Target, a nucleotidyltransferase family protein from Phaeodactylibacter sp.: MLQEKRPWKEPDIGSKPLYLWIESKIKMEATIKLNKERILGFLENHKADLRRYKVRTIGLFGSYSRGEENNASDIDLLVEYETGQKTFDNFIGLIDYLEKSWGKSVELVTRESASKYILPYIEKEVEYVEVFH

Starting minibinder: NKKALKLFEELFEKYSNSPESILKIIDIIESYYDEGSKKAKRFRRAKRILRRKAKRVEKRGEPFEQFKERAKELVELILEQ

The predicted pose of the binder on its target:
Amino acid sequence: MLQEKRPWKEPDIGSKPLYLWIESKIKMEATIKLNKERILGFLENHKADLRRYKVRTIGLFGSYSRGEENNASDIDLLVEYETGQKTFDNFIGLIDYLEKSWGKSVELVTRESASKYILPYIEKEVEYVEVFH
Amino acid sequence: NKKALKLFEELFEKYSNSPESILKIIDIIESYYDEGSKKAKRFRRAKRILRRKAKRVEKRGEPFEQFKERAKELVELILEQ
């Protein structure tokens, strides 16, 4: 809590700790802990945005899919693009969009470029959201 | 772009043994493009992504092969566009 290190004589906001409390509530709400259900729900509810990046399907795997995540965990996603639409801008744009939305690092694996030795293990735990119409 | 892609593949085959060496290869390829060009901007963006991933290899023990695959993927997307 940064409140304890600050000089506490300046605000006339009615209560010295009040505006810090309000700021911490806003930050706490913005950093509500992500889990599998919240990530899948976000993807389900934002398909229009995902289509802007030409995503056909997107699936969650890794620690978040298994319920084994911690605060340092990345969000691992398996992505299939519309045919011919895996471009640098779509790939990086999607990463930027999702990282901004969740405040966490995102690792995108493209189905077509995934290692044939790793893909079967991803497939065992991946949970898909269909974006394609 | 065909010449740059061929050079990248040759350097990558011979010298892609660490995140640091791969980032140096990308610097070499990037140097062929003007700093304000679209490709140079894409290389800078790719390097930011890769530097973050390199830290995960170093600090979290993520497999180097994942870094290697991502680096090749990003460079090829830049050069094949």

Every structure and outcome here reflects a computational view of the interface, and none is a laboratory measurement.

## Step 1: Lys55Glu

Predicted affinity following Lys55Glu is essentially unchanged. Neither side chain makes a lasting contact with the target from this spot on the binder's helix 3, which probably explains why reversing the charge matters so little. The starting design stays.

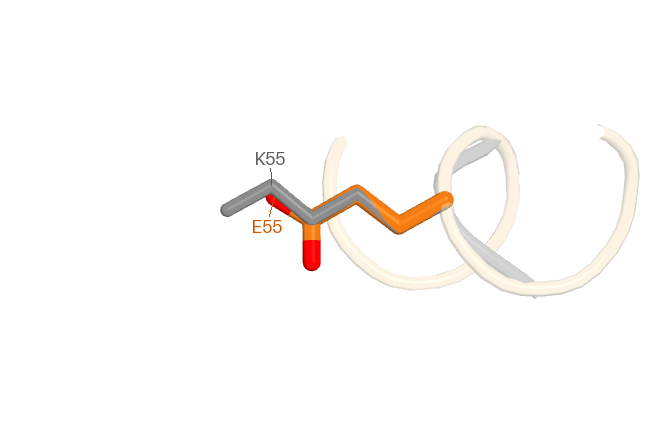
Lys55Glu, with the old binder overlaid on the new pose, the old side chain gray and the new one orange; target residues, blue in close-ups, are too distant to appear. In every panel, a dashed line is a polar contact in that particular model; the text goes by what most predictions agree on, which may be fewer bonds.

## Step 2: Arg70His

If the binder takes on Arg70His, its predicted engagement with the target is greatly enhanced. From helix 4, the arginine rested against target Phe91, formed a salt bridge with Glu107 and hydrogen-bonded to the Leu108 backbone. Histidine only grazes target Leu108 and Ser113.

The gains appear on helix 3: binder Arg52 now reaches target Glu107 and the Val106 backbone, and binder Arg56 pairs with target Asp76. Binder Glu62 also stops crowding the like charge of target Asp74. A shorter residue at 70 may let these neighbors settle better against the acidic patch. This becomes the best design so far.

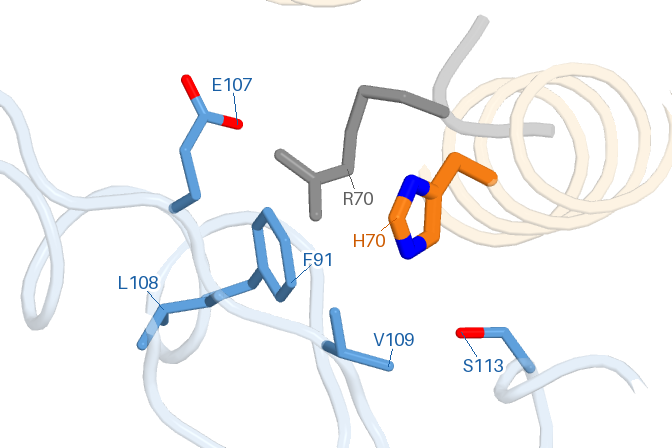
Arg70His beside target Phe91, Glu107, Leu108 and Ser113.

## Step 3: Arg52Phe

With Arg52Phe, the target is expected to be held far more weakly. This helix 3 arginine bridged target Glu99 and Glu107, lay against Ser105 and hydrogen-bonded to the Val106 backbone. The variant cannot be placed reliably on the target, plausibly because phenylalanine offers neither charge nor a side-chain hydrogen bond donor. Arg52 stays.

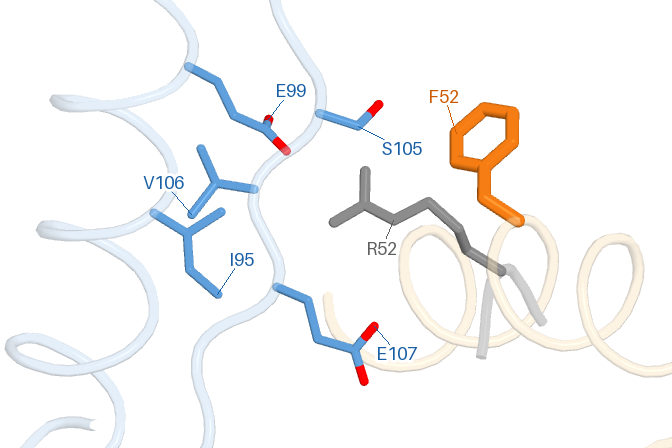
Arg52Phe with target Glu99, Ser105, Val106 and Glu107.

## Step 4: Leu74Lys

The sequence containing Leu74Lys binds much more loosely in the prediction. Leucine on helix 4 nestled against target Phe88 and Phe91, whereas the lysine variant has no dependable docking position. Pressing a charge onto this aromatic surface is probably costly, and the mutation is dropped.

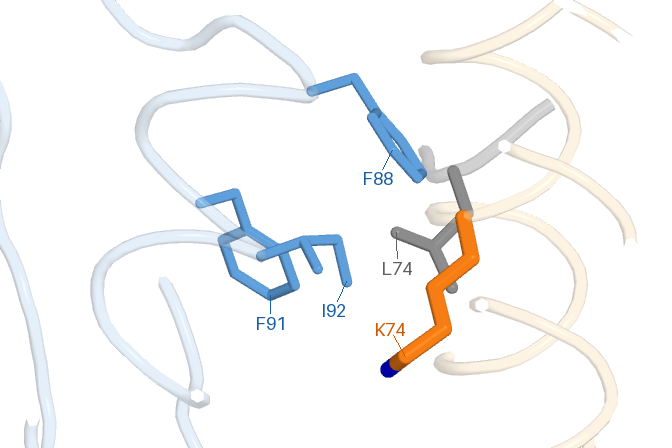
Leu74Lys near target Phe88, Phe91 and Ile92.

## Step 5: Glu69Lys

With Glu69Lys, modelled binding deteriorates sharply against the best design so far. The helix 4 glutamate touched target Ser113. Lysine keeps that contact and adds Ser115, while binder Glu73 loses its packing against target Thr110. These small shifts do not explain so large a drop. Glu69 is retained.

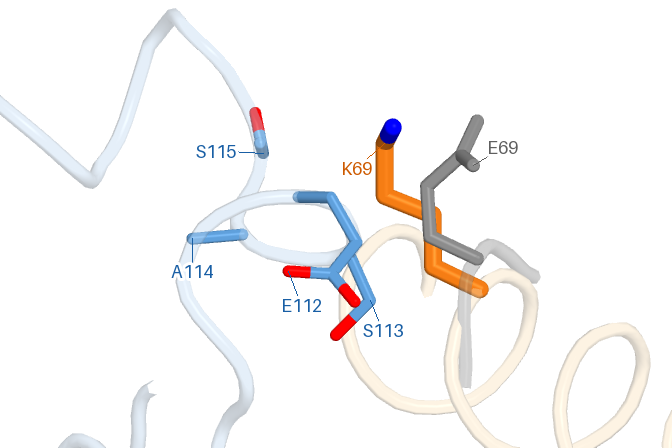
Glu69Lys alongside target Glu112, Ser113, Ala114 and Ser115.

## Step 6: Arg42Val/Arg56Gln

Computed affinity following Arg42Val/Arg56Gln is far lower. On helix 3, Arg42 lay against target Phe88 and paired with Asp89, while Arg56 formed salt bridges with target Asp74 and Asp76. No trustworthy complex emerges for the variant. Losing positive charge at both ends of the helix's contact face is a likely cause, though the mutations cannot be judged separately. Neither is kept.

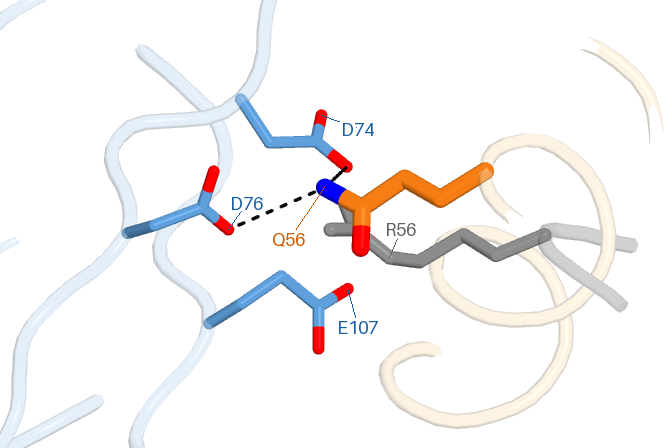
Arg56Gln with target Asp74, Asp76 and Glu107.

## Step 7: Ala46Leu/Arg60Lys

If the binder takes on Ala46Leu/Arg60Lys, its modelled engagement is enhanced. Both helix 3 positions keep their partners: residue 46 meets target Phe88, and residue 60 pairs with target Asp74. Binder Lys53 and His70 gain hydrogen bonds to the target's Leu108 backbone, and His70 bonds to Ser113 as binder Glu73 gives up that bond. Binder Leu74 loses contact with target Phe88.

The larger leucine may cover Phe88 more fully, but neither mutation is tested alone. Both are carried forward.

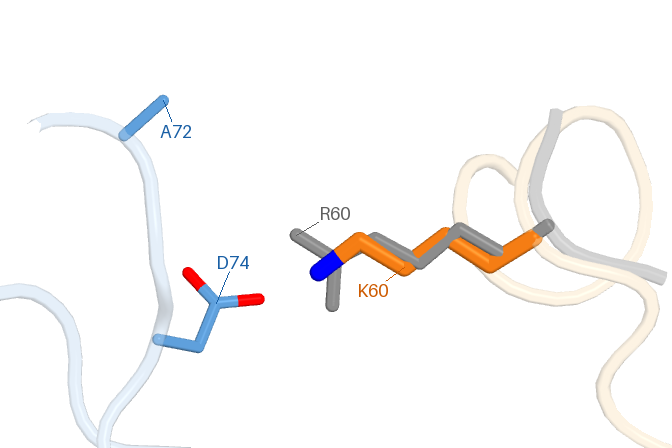
Arg60Lys near target Ala72 and Asp74.

## Step 8: His70Trp

Should His70Trp be adopted, the predicted hold on the target is much weaker. Tryptophan keeps histidine's contact with target Phe91 and its Leu108 backbone bond, adds Ile95 and loses the Ser113 bond. Binder Arg52 lets go of target Val106 and Glu107, binder Lys53 loses its backbone bond, and binder Glu62 approaches the acidic target residues Asp74 and Glu107. As with arginine, a large side chain here seems to disturb the surrounding polar network. The mutation is discarded.

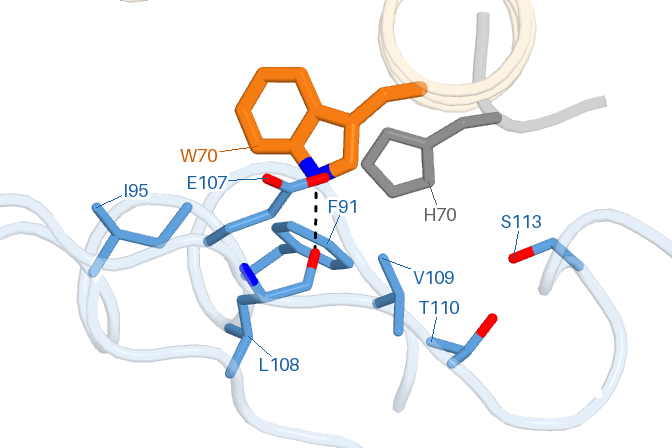
His70Trp among target Phe91, Ile95, Glu107, Leu108 and Ser113.

## Step 9: Gln66Glu/Ile78Val

The sequence containing Gln66Glu/Ile78Val is computed to bind far more loosely. On helix 4, Gln66 hydrogen-bonded to the backbone of target Ser113 and Ser115. Glutamate still bonds to Ser115 but loses Ser113 and the contact with Ala114, perhaps because it lacks the amide's donor group. Valine, like isoleucine, touches target Phe88. Binder Glu65 also leaves target Tyr117, and binder Lys53 loses its backbone bond. Either mutation could be responsible, and both are set aside.

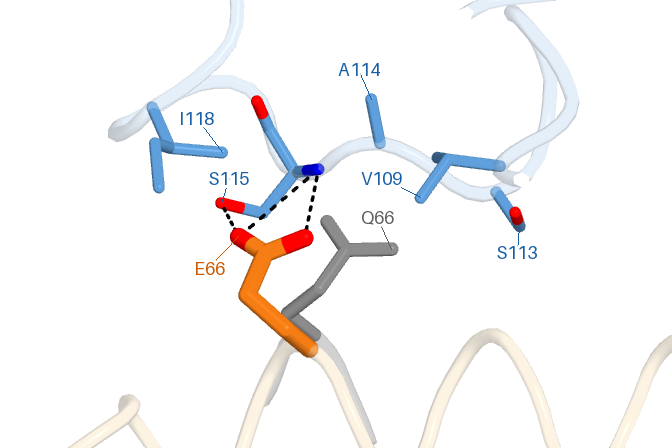
Gln66Glu beside target Ser113, Ala114, Ser115 and Ile118.

## Step 10: Glu73Leu

With Glu73Leu, predicted binding falls steeply. Leucine sits against the same target residues from helix 4, namely Lys86, Thr110 and Ser113, but cannot reproduce glutamate's salt bridge to Lys86 or hydrogen bond to Thr110. Those interactions apparently outweigh any repulsion from the target's nearby Glu112. Glu73 stays.

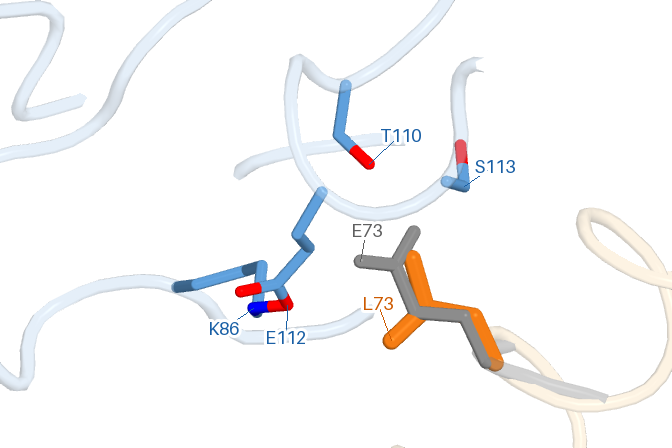
Glu73Leu with target Lys86, Thr110, Glu112 and Ser113.

## Step 11: His70Gln

Predicted affinity following His70Gln is higher. Glutamine preserves the hydrogen bond to the target's Leu108 backbone while giving up histidine's contacts with Phe91 and Ser113. The contacts alone do not explain the gain, since arginine and tryptophan made that backbone bond too. A modest, neutral polar side chain may simply fit with the least crowding. This is the new best design so far.

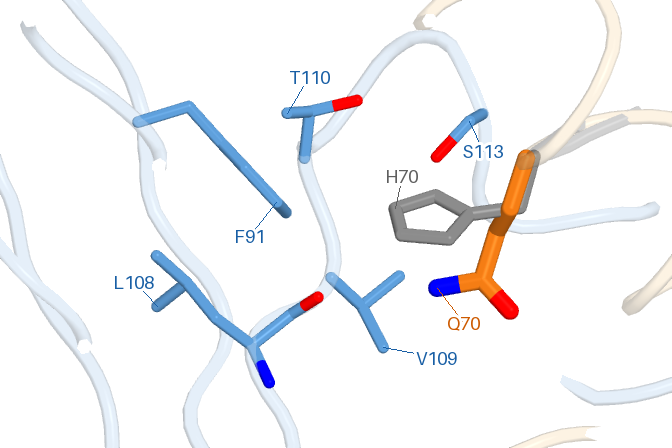
His70Gln near target Phe91, Leu108 and Ser113.

## Step 12: Arg45Phe

If the binder takes on Arg45Phe, its engagement is likely to be impaired, according to the model. The helix 3 arginine combined contact with target Ile92 and a salt bridge to Asp96. Phenylalanine touches Ile92 and Phe88, but the extra hydrophobic contact seems not to repay the lost charge pair. Arg45 is retained.

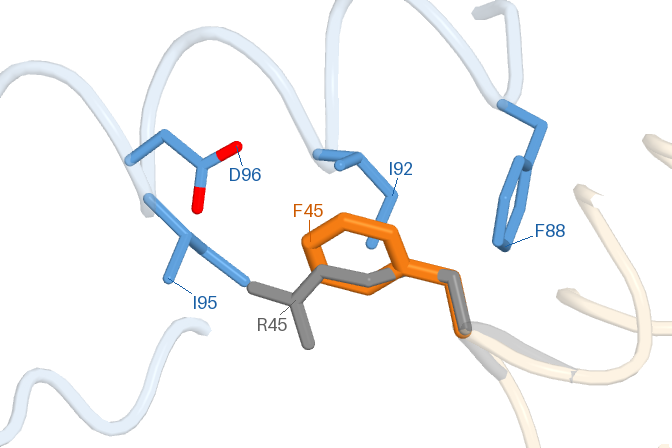
Arg45Phe with target Phe88, Ile92 and Asp96.

## Step 13: Glu13Ser

With Glu13Ser, the target is expected to be held about equally tightly. This helix 1 position has no persistent target contact with either side chain, and the mutation is not carried forward.

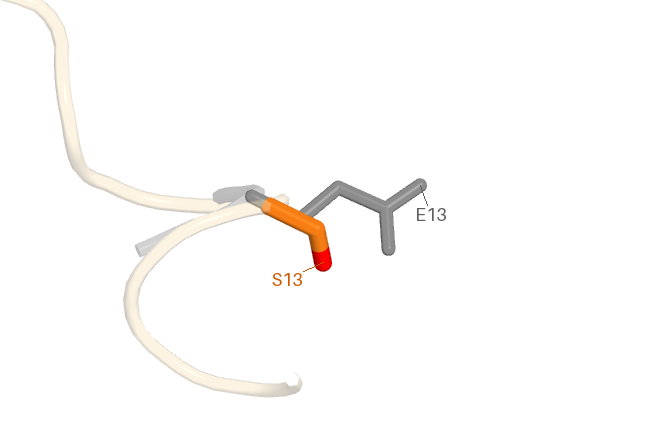
Glu13Ser, with no target residue near enough to draw.

## Step 14: Asn17Lys

The sequence containing Asn17Lys binds with much the same predicted tightness. Neither residue engages the target from this binder loop, so the added charge appears to have no partner. Asn17 stays.

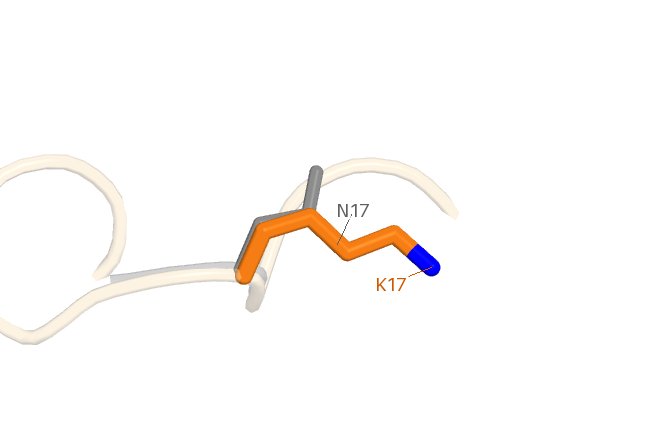
Asn17Lys, with the target too distant to be shown.

## Step 15: Arg56Lys/Ile78Arg

With Arg56Lys/Ile78Arg, computed binding deteriorates. Lys56 keeps the salt bridges to target Asp74 and Glu107 but misses Asp76, which arginine's broader charged group also reached. Arg78 still touches target Phe88. Helix 4 gains some contacts, including one from binder Gln81 to the Phe88 backbone, but binder Pro63 leaves target Tyr117 and Ile118, and binder Lys53 loses its Leu108 bond. The cost cannot be assigned to one mutation, and neither is kept.

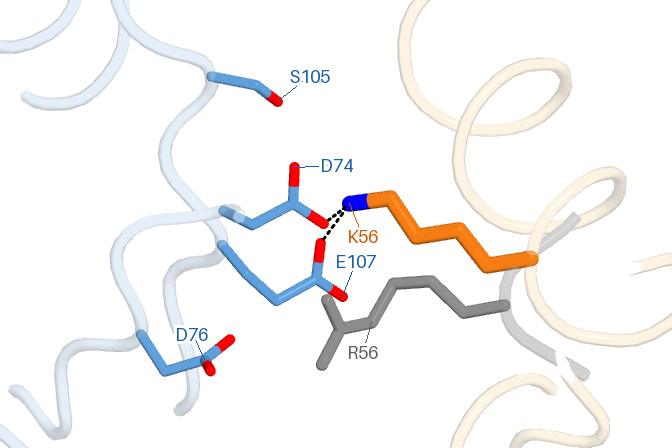
Arg56Lys facing target Asp74, Asp76 and Glu107.

## Step 16: Ser16Ala

Modelled affinity following Ser16Ala is about the same. This binder loop position forms no stable target contact with or without its hydroxyl, and the best design so far is unchanged.

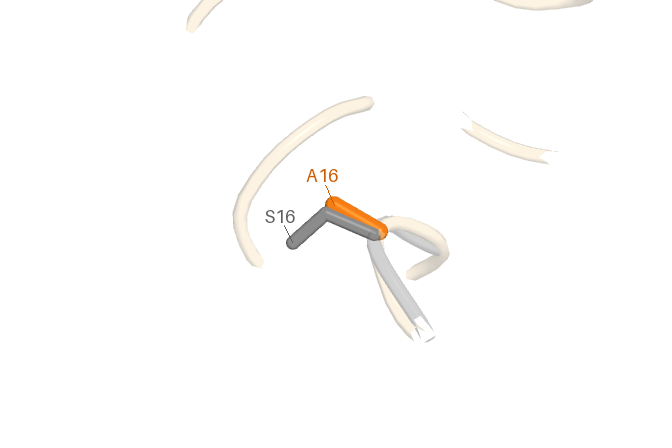
Ser16Ala, with no target residue in drawing range.

## Step 17: Ile49Thr/Arg56Asn

If the binder takes on Ile49Thr/Arg56Asn, its predicted engagement is severely impaired. On helix 3, Ile49 only brushed target Ile92 and Ile95, whereas threonine contacts Ile92 and hydrogen-bonds to Asp96. Asn56 loses all of arginine's salt bridges and merely skims target Ser105.

The binder shifts position: its Arg52 and Lys53 abandon their backbone bonds and form salt bridges with target Asp96 and Glu99, respectively. Arg56 may be what holds the helix in register, although Thr49 could also encourage the move. Both mutations are dropped.

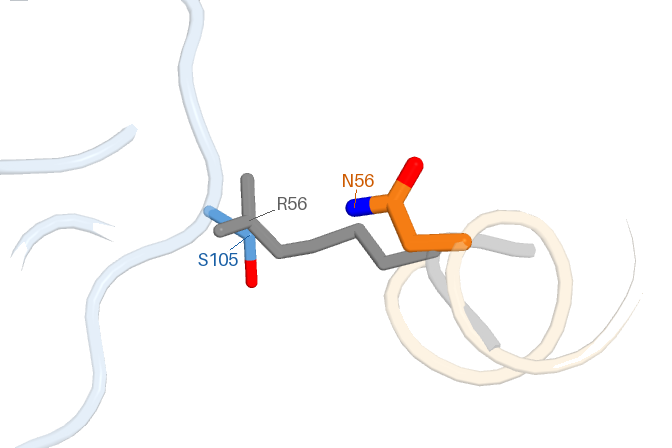
Arg56Asn near target Ser105, with the old binder overlaid on the new pose.

## Step 18: Arg48Lys/Glu80Arg

Should Arg48Lys/Glu80Arg be adopted, the computed hold on the target stays about as tight. Neither position 48 on helix 3 nor position 80 on helix 4 keeps a target contact before or after the change. The pair is not carried forward.

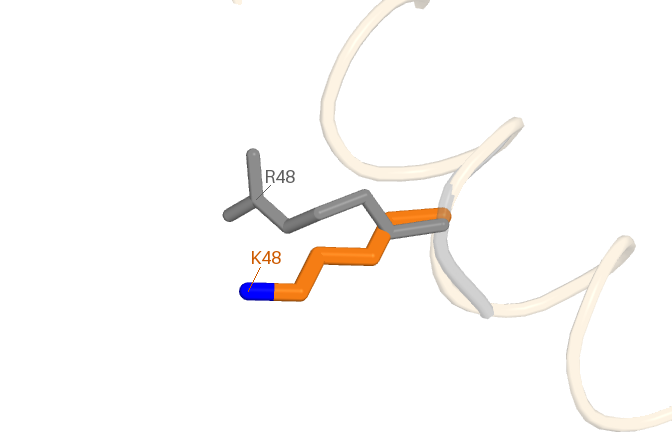
Arg48Lys, with no target residue close enough to appear.

## Final design

The best design overall comes from step 11 and carries Ala46Leu/Arg60Lys/Arg70Gln. Its interface is modelled with confidence, and it is predicted to bind far better than the starting design.

Final sequence: NKKALKLFEELFEKYSNSPESILKIIDIIESYYDEGSKKAKRFRRLKRILRRKAKRVEKKGEPFEQFKEQAKELVELILEQ

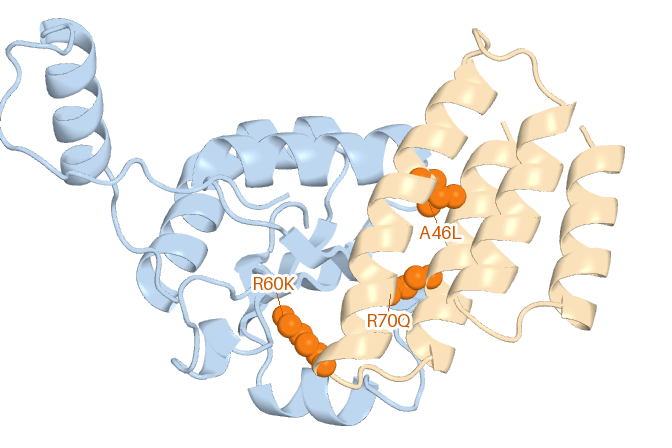
The final complex, with the target pale blue, the binder pale orange and the side chains that differ from the start shown as orange spheres.

## What the predictions favor

Along helix 3, the predictions favor positive side chains facing the target's acids. Binder Arg42 pairs with target Asp89, Arg45 with Asp96, Arg52 with Glu99 and Glu107, Lys53 with Glu107, Arg56 with Asp74, Asp76 and Glu107, and Lys60 with Asp74. Phenylalanine at 45 or 52 is disfavored. So is every variant replacing Arg56, though each carries a second mutation.

The target's Phe88 and Phe91 suit hydrophobic partners, supplied by binder Leu46, Leu74, Leu77 and Ile78. Lysine at 74 is one to avoid.

The rest of helix 4 calls for well-fitted polar groups. Position 70 does best with glutamine bonding to the target's Leu108 backbone, followed by histidine, while bulky arginine and tryptophan fare poorly. Binder Glu73 serves target Lys86 and Thr110, and Gln66 bonds to the backbone of target Ser113 and Ser115. Glutamate is preferred over lysine at 69, for reasons the contacts leave unclear.

The mutations tried at binder positions 13, 16, 17, 48, 55 and 80, which make no lasting target contact, leave predicted binding about the same.